Biochemist: The target is a DUF3768 domain-containing protein from uncultured Tateyamaria sp.: MPDKATQIIQDANDRFRRGEPGILGQIVLTLGIAGTLEETGGAPLDVIAIVQAFDTFTEDDGPYGTHEFGSFQFAGEACFWKIDLYDNRLECGSPEATDLSKTTRVLTIMLASEY

The starting nanobody, numbered sequentially along its chain, is: QVQLQESGGGLVQAGGSLRLSCAASGGTSSIVSMAWFRQAPGKAREFAAGIDLLYGTTDYEDSVKGRFTISRDNAKNTMYLQMNSLKPEDTAVYYCAASRAYLINNFGNENAYDYWGKGTQVTVSS

The two are predicted to dock like this:
Amino acid sequence: MPDKATQIIQDANDRFRRGEPGILGQIVLTLGIAGTLEETGGAPLDVIAIVQAFDTFTEDDGPYGTHEFGSFQFAGEACFWKIDLYDNRLECGSPEATDLSKTTRVLTIMLASEY
Amino acid sequence: QVQLQESGGGLVQAGGSLRLSCAASGGTSSIVSMAWFRQAPGKAREFAAGIDLLYGTTDYEDSVKGRFTISRDNAKNTMYLQMNSLKPEDTAVYYCAASRAYLINNFGNENAYDYWGKGTQVTVSS
């Protein structure tokens, strides 16, 4: 069974990815995603909504059980999303990943070809 | 080369109003979030108000809620801060900031902003 720290991080990652209030972070769409949206006439929310609804975790997506990575299809393209946990200055990794007050999440959405 | 230019600062009596403007120029199509920060003399720069340019979602520092209103005119690439019921503690240099990141619950994080204006002085006298 995953340890308590893993469960805390997983819960926070899921809440942030789903857009729940109270978790510091940002969403970054790569140039490849931006290009796909332009080509298809889509909006950023089209791809963000798919990531928000993601629930198909496999061991290929993240062996540590923190729900920090996933793969999906968008507009005929293979895509990935990932969450990185930073300190609140966005300069280094979080000093304490289980402490929401010291952690700022960056969710990056990208084409699989950009990974 | 995104450039941000603030205007509208000045001297005003307590209880008065000012409207700040931030005009963006250059490669502005990549800007997704914008904000106003302020720095009073001898204090750290602090978040005042932010807006995302996709939904128009806004966020405010508690000390300015109900008195300040952030808005944007997308056709003019200009963001505004309407400041009403001004108090002496609102005296500060006000900075416009812009980000290519879509900010969620993170408008107050200075390191999330890619572009900054040089600031405009607001002075509120009693």

All structures and outcomes here are model predictions, not experimental results.

Does Y102H, in CDR3, reduce the binder's affinity for the target?

Structural biologist: Yes, predicted affinity decreases. The binder's Tyr102 forms a backbone-to-backbone hydrogen bond with the target's Ile27 and rests against both Ile27 and Ile48. Histidine may suit that greasy patch poorly, but the mutant has no reliable docked structure to show why.

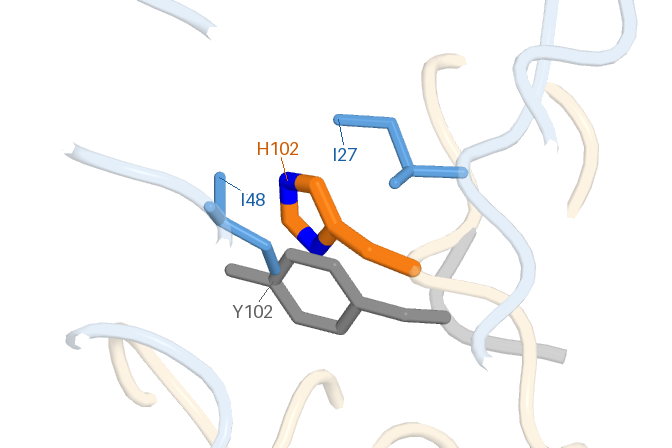
Y102H beside target Ile27 and Ile48, with the old side chain gray, the new one orange and target residues blue. Dashes in these pictures mark polar contacts in a single prediction; the text counts only contacts that most of the models share.

Biochemist: Does A101M/Y102H/N109E weaken binding?

Structural biologist: Yes, in the prediction it does. In the starting design, CDR3's Ala101 touches target Gln26, and Asn109 hydrogen-bonds to the backbone of target Asn88. This mutant's placement is also uncertain, and since Y102H is unfavorable alone, the other two substitutions cannot be judged.

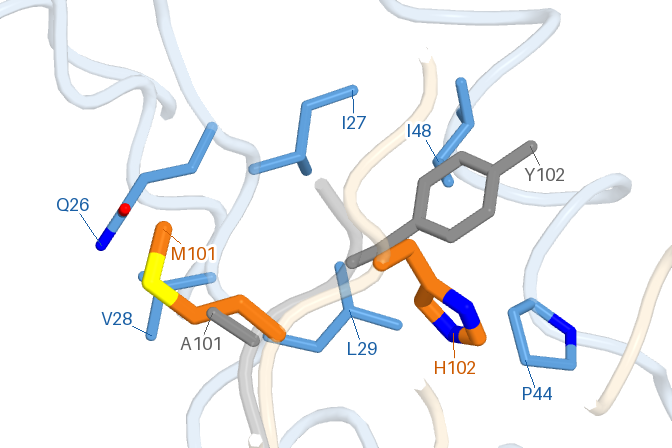
Y102H and A101M laid onto the earlier design's pose, near target Gln26, Ile27 and Ile48.

Biochemist: Is V32Y, in CDR1, deleterious to binding?

Structural biologist: No, it is predicted to be highly advantageous. The binder's Val32 has no consistent contact, whereas tyrosine just reaches target Leu29 and Pro44. Binder Ile104 also gains contact with target Gly25. The larger ring probably extends the hydrophobic interface, though such light contact only partly explains the gain. This becomes the current lead.

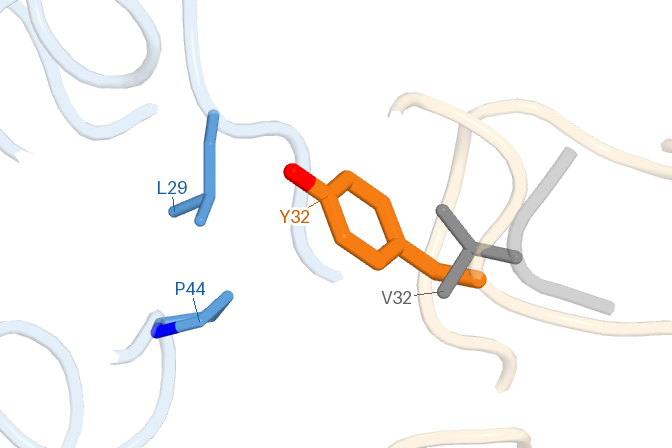
V32Y with target Leu29 and Pro44.

Biochemist: Does Y32F/I104R/N109R weaken or strengthen binding?

Structural biologist: It greatly weakens predicted binding, and no dependable binding mode emerges. In the current lead, CDR3's Ile104 lies against target Phe16 and Gly25, with a backbone hydrogen bond to the latter. A charged arginine could be awkward there, but the simultaneous changes at binder positions 32 and 109 prevent assigning blame.

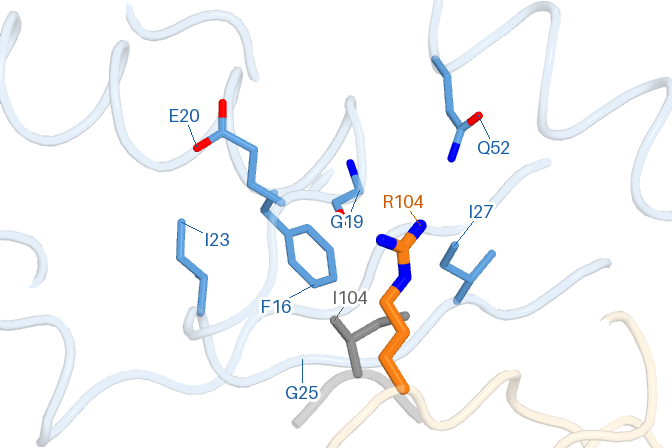
I104R amid target residues including Phe16, Gly25 and Ile27.

Biochemist: Does Y102T reduce affinity?

Structural biologist: No, predicted affinity is steady. Threonine keeps both the backbone hydrogen bond and the packing with target Ile27, while binder Asn105 gains hydrogen bonds to the backbone of target Ile23 and Gly25. The ring seems dispensable, perhaps because a small branched residue also suits strand pairing. The current lead keeps tyrosine.

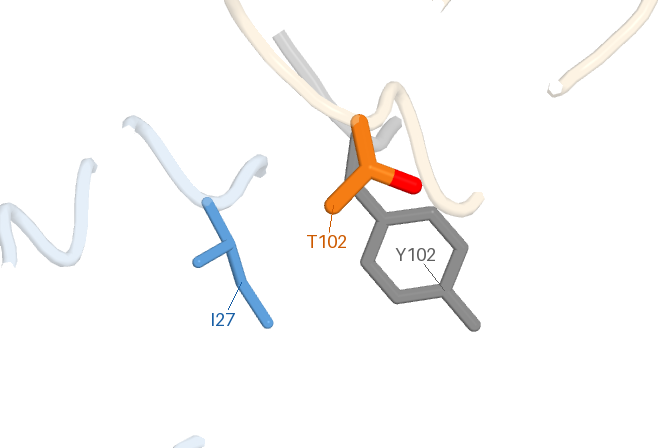
Y102T with target Ile27.

Biochemist: Does A101N weaken binding?

Structural biologist: Yes, according to the model. Asparagine keeps alanine's contact with target Gln26 and adds Val28, but binder Ile104 loses its packing against target Gly25. A larger residue here may nudge the loop out of place.

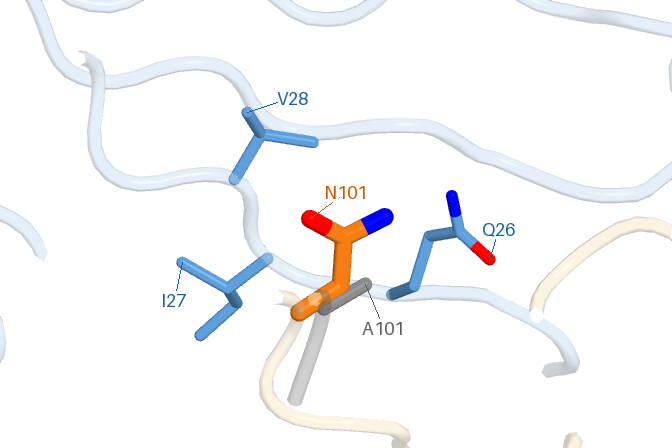
A101N with target Gln26, Ile27 and Val28.

Biochemist: Is Y55I, in CDR2, deleterious?

Structural biologist: No, it is predicted to be advantageous. Isoleucine only grazes target Leu45, where tyrosine sits firmly, so the local contact does not explain the gain. In CDR3, Asn105 gains hydrogen bonds to the backbone of target Ile23 and Gly25, and Asn106 meets target Leu24, while binder Ile104 lets go of Gly25. The current lead now carries V32Y/Y55I.

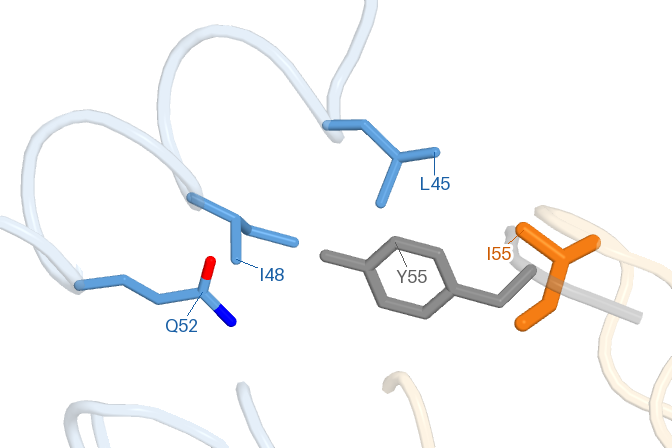
Y55I with target Leu45, Ile48 and Gln52.

Biochemist: Does N106I, in CDR3, weaken or strengthen binding?

Structural biologist: It strengthens modelled binding. Asparagine touches target Leu24 and hydrogen-bonds to Gln26; isoleucine instead nestles against target Leu24, Gly25, Gln26 and Thr104. Binder Ile104 regains its backbone bond to target Gly25 as binder Asn105 loses its own, and binder Asn109 leaves target Leu90. Broader packing seems to outweigh those losses. N106I joins the current lead.

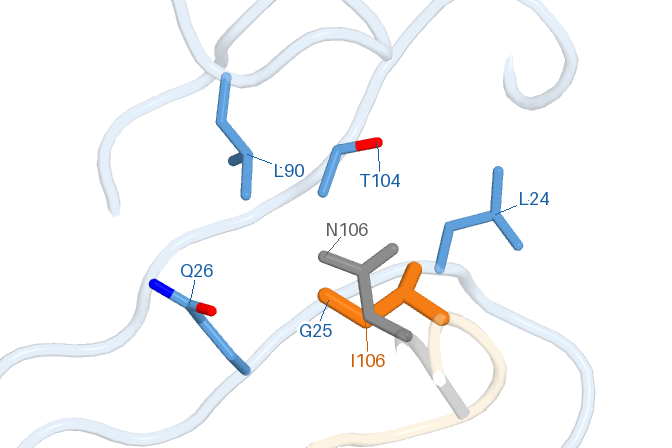
N106I with target Leu24, Gly25, Gln26 and Thr104.

Biochemist: Does N111L reduce affinity?

Structural biologist: Yes, predicted affinity falls. CDR3's Asn111 hydrogen-bonds to target Glu91 and the backbone of Arg89. Leucine's side chain cannot make such bonds and merely leans on Arg89, suggesting that this loop of the target prefers a polar partner.

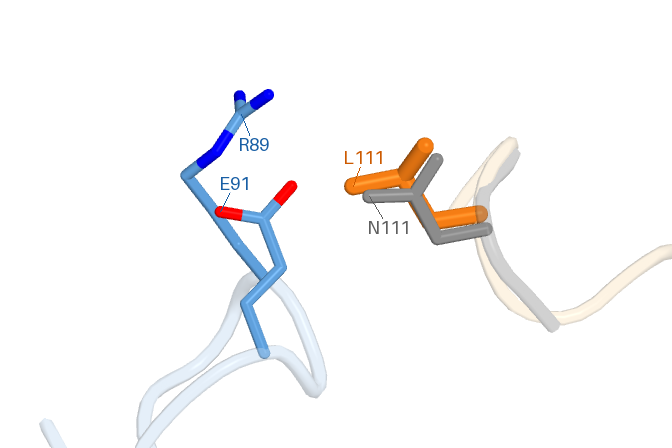
N111L with target Arg89 and Glu91.

Biochemist: Does I106Q weaken binding?

Structural biologist: No, predicted binding looks unaffected. Glutamine loses target Leu24 but still covers Gly25, Gln26 and Thr104, and the hydrogen bond to Gly25 passes from binder Ile104 to Asn105. Covering this surface may matter more than being strictly nonpolar. The current lead keeps isoleucine.

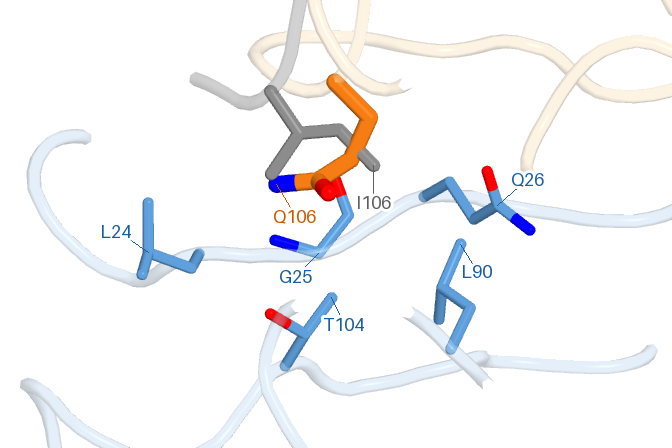
I106Q with target Leu24, Gly25, Gln26 and Thr104.

Biochemist: Is A101P deleterious?

Structural biologist: Yes, severely so in the prediction. Proline retains target Gln26 and adds Val28, and binder Asn111 gains packing against target Arg89, so the contacts do not explain the drop. Proline lacks an amide hydrogen and restricts the backbone, which may strain the neighboring strand pairing.

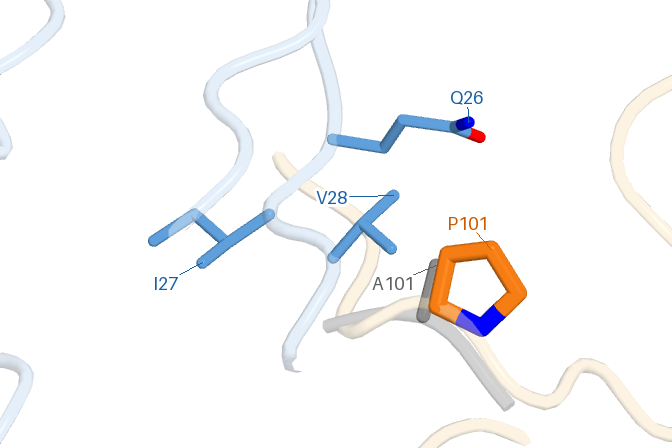
A101P with target Gln26, Ile27 and Val28.

Biochemist: Does L54V/I55F/Y102V weaken or strengthen binding?

Structural biologist: It strengthens computed binding, although all three positions keep their partners. In CDR2, Val54 meets target Pro44 and Leu45, and Phe55 meets Leu45; in CDR3, Val102 still pairs with and rests on target Ile27. Binder Ile104 trades packing against target Ile27 for Gly25, and binder Asn111 loses its bond to target Glu91. The hydrophobic fit may be better, but no single substitution can take the credit. All three enter the current lead.

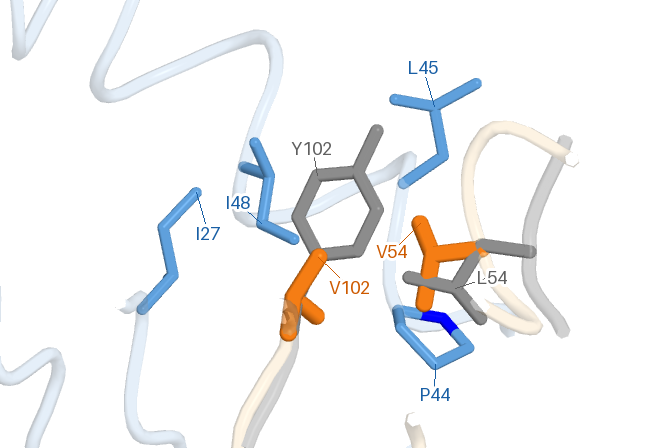
Y102V and L54V with target Ile27, Pro44, Leu45 and Ile48.

Biochemist: Does Y32F on its own reduce affinity?

Structural biologist: No, predicted affinity holds steady. Either ring sits against target Leu29 and Pro44, so the hydroxyl seems unnecessary. That hints that the arginines are responsible for the loss in Y32F/I104R/N109R, though the background differs. Tyrosine stays.

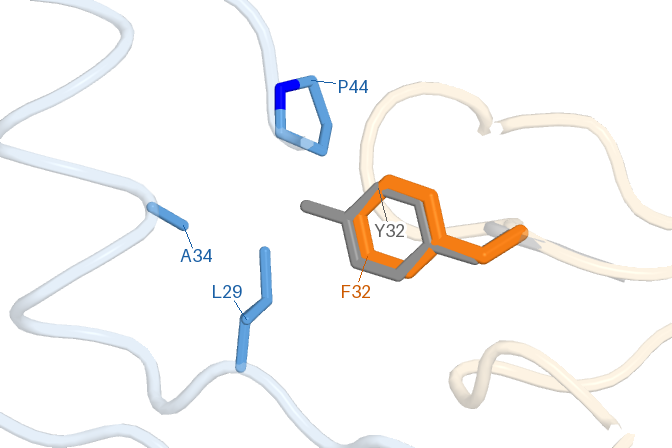
Y32F with target Leu29, Ala34 and Pro44.

Biochemist: Does L103H, in CDR3, weaken binding?

Structural biologist: Yes, predicted binding is much weaker. Leucine lies against target Gln26, whereas histidine only brushes Gly25 and Gln26. Binder Ile106 picks up contact with Gln26, evidently without compensating. Leucine probably covers the nonpolar stem of that glutamine better than a flat, polar ring can.

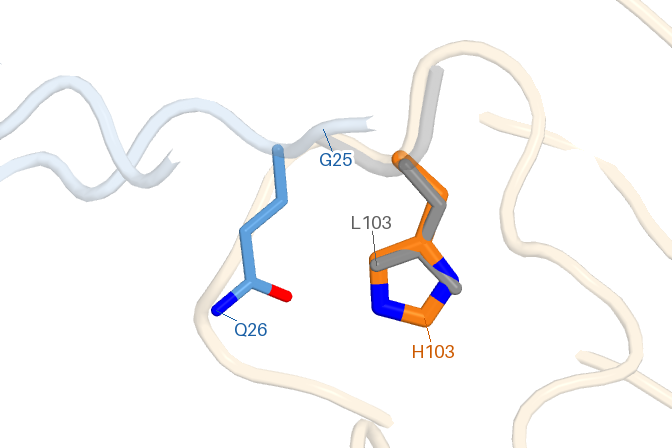
L103H with target Gly25 and Gln26.

Biochemist: Is F55Y/V102Y/I106N deleterious?

Structural biologist: Yes, strongly deleterious in the model. It restores three starting residues. Tyr55 still meets target Leu45, and Tyr102 adds target Ile48 to its Ile27 contacts, but Asn106 exchanges packing against target Leu24, Gly25 and Thr104 for a hydrogen bond to Gln26. Binder Ile104 shifts its packing from target Gly25 to Ile27, and binder Asn105 leaves target Leu24. Lost packing at binder position 106 plausibly contributes, given the gain from N106I alone, but the effects cannot be separated.

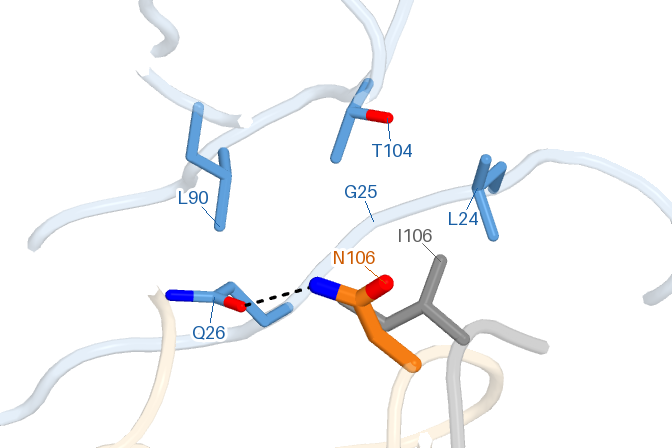
I106N with target Leu24, Gly25, Gln26 and Thr104.

Biochemist: Which design is best overall?

Structural biologist: The current lead, V32Y/L54V/Y55F/Y102V/N106I, which has a confidently modelled interface and is predicted to bind far better than the starting design: QVQLQESGGGLVQAGGSLRLSCAASGGTSSIYSMAWFRQAPGKAREFAAGIDLVFGTTDYEDSVKGRFTISRDNAKNTMYLQMNSLKPEDTAVYYCAASRAVLINIFGNENAYDYWGKGTQVTVSS

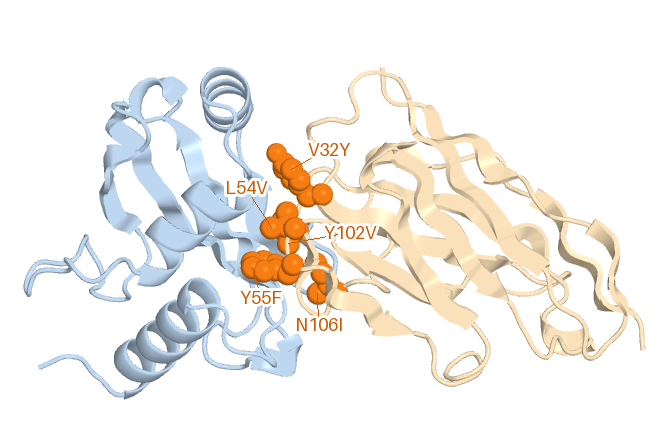
The final complex, with the target pale blue, the binder pale orange and side chains that differ from the start as orange spheres.

Biochemist: What does this target want from a binder?

Structural biologist: The predictions favor a CDR3 that runs along the target's strand, with backbone hydrogen bonds from binder positions 102 and 104 to target Ile27 and Gly25. Along that CDR3, they favor a small alanine at 101, leucine at 103, and isoleucine or glutamine for broad packing at 106. Position 102 accepts tyrosine, threonine or valine, and the binder's Ile104 covers target Phe16.

Alongside, they favor an aromatic ring at binder position 32 against target Leu29 and Pro44, and hydrophobic residues at 54 and 55 over target Pro44 and Leu45. The binder's Asn105, Asn109 and Asn111 supply hydrogen bonds to the backbone of target Ile23, Asn88 and Arg89, respectively, though only Asn111 is examined alone.

In the binder, the predictions argue against asparagine and especially proline at 101, histidine at 102 or 103, and leucine at 111. Charged residues at 104 and 109 are suspect too, but appear only in combined mutants.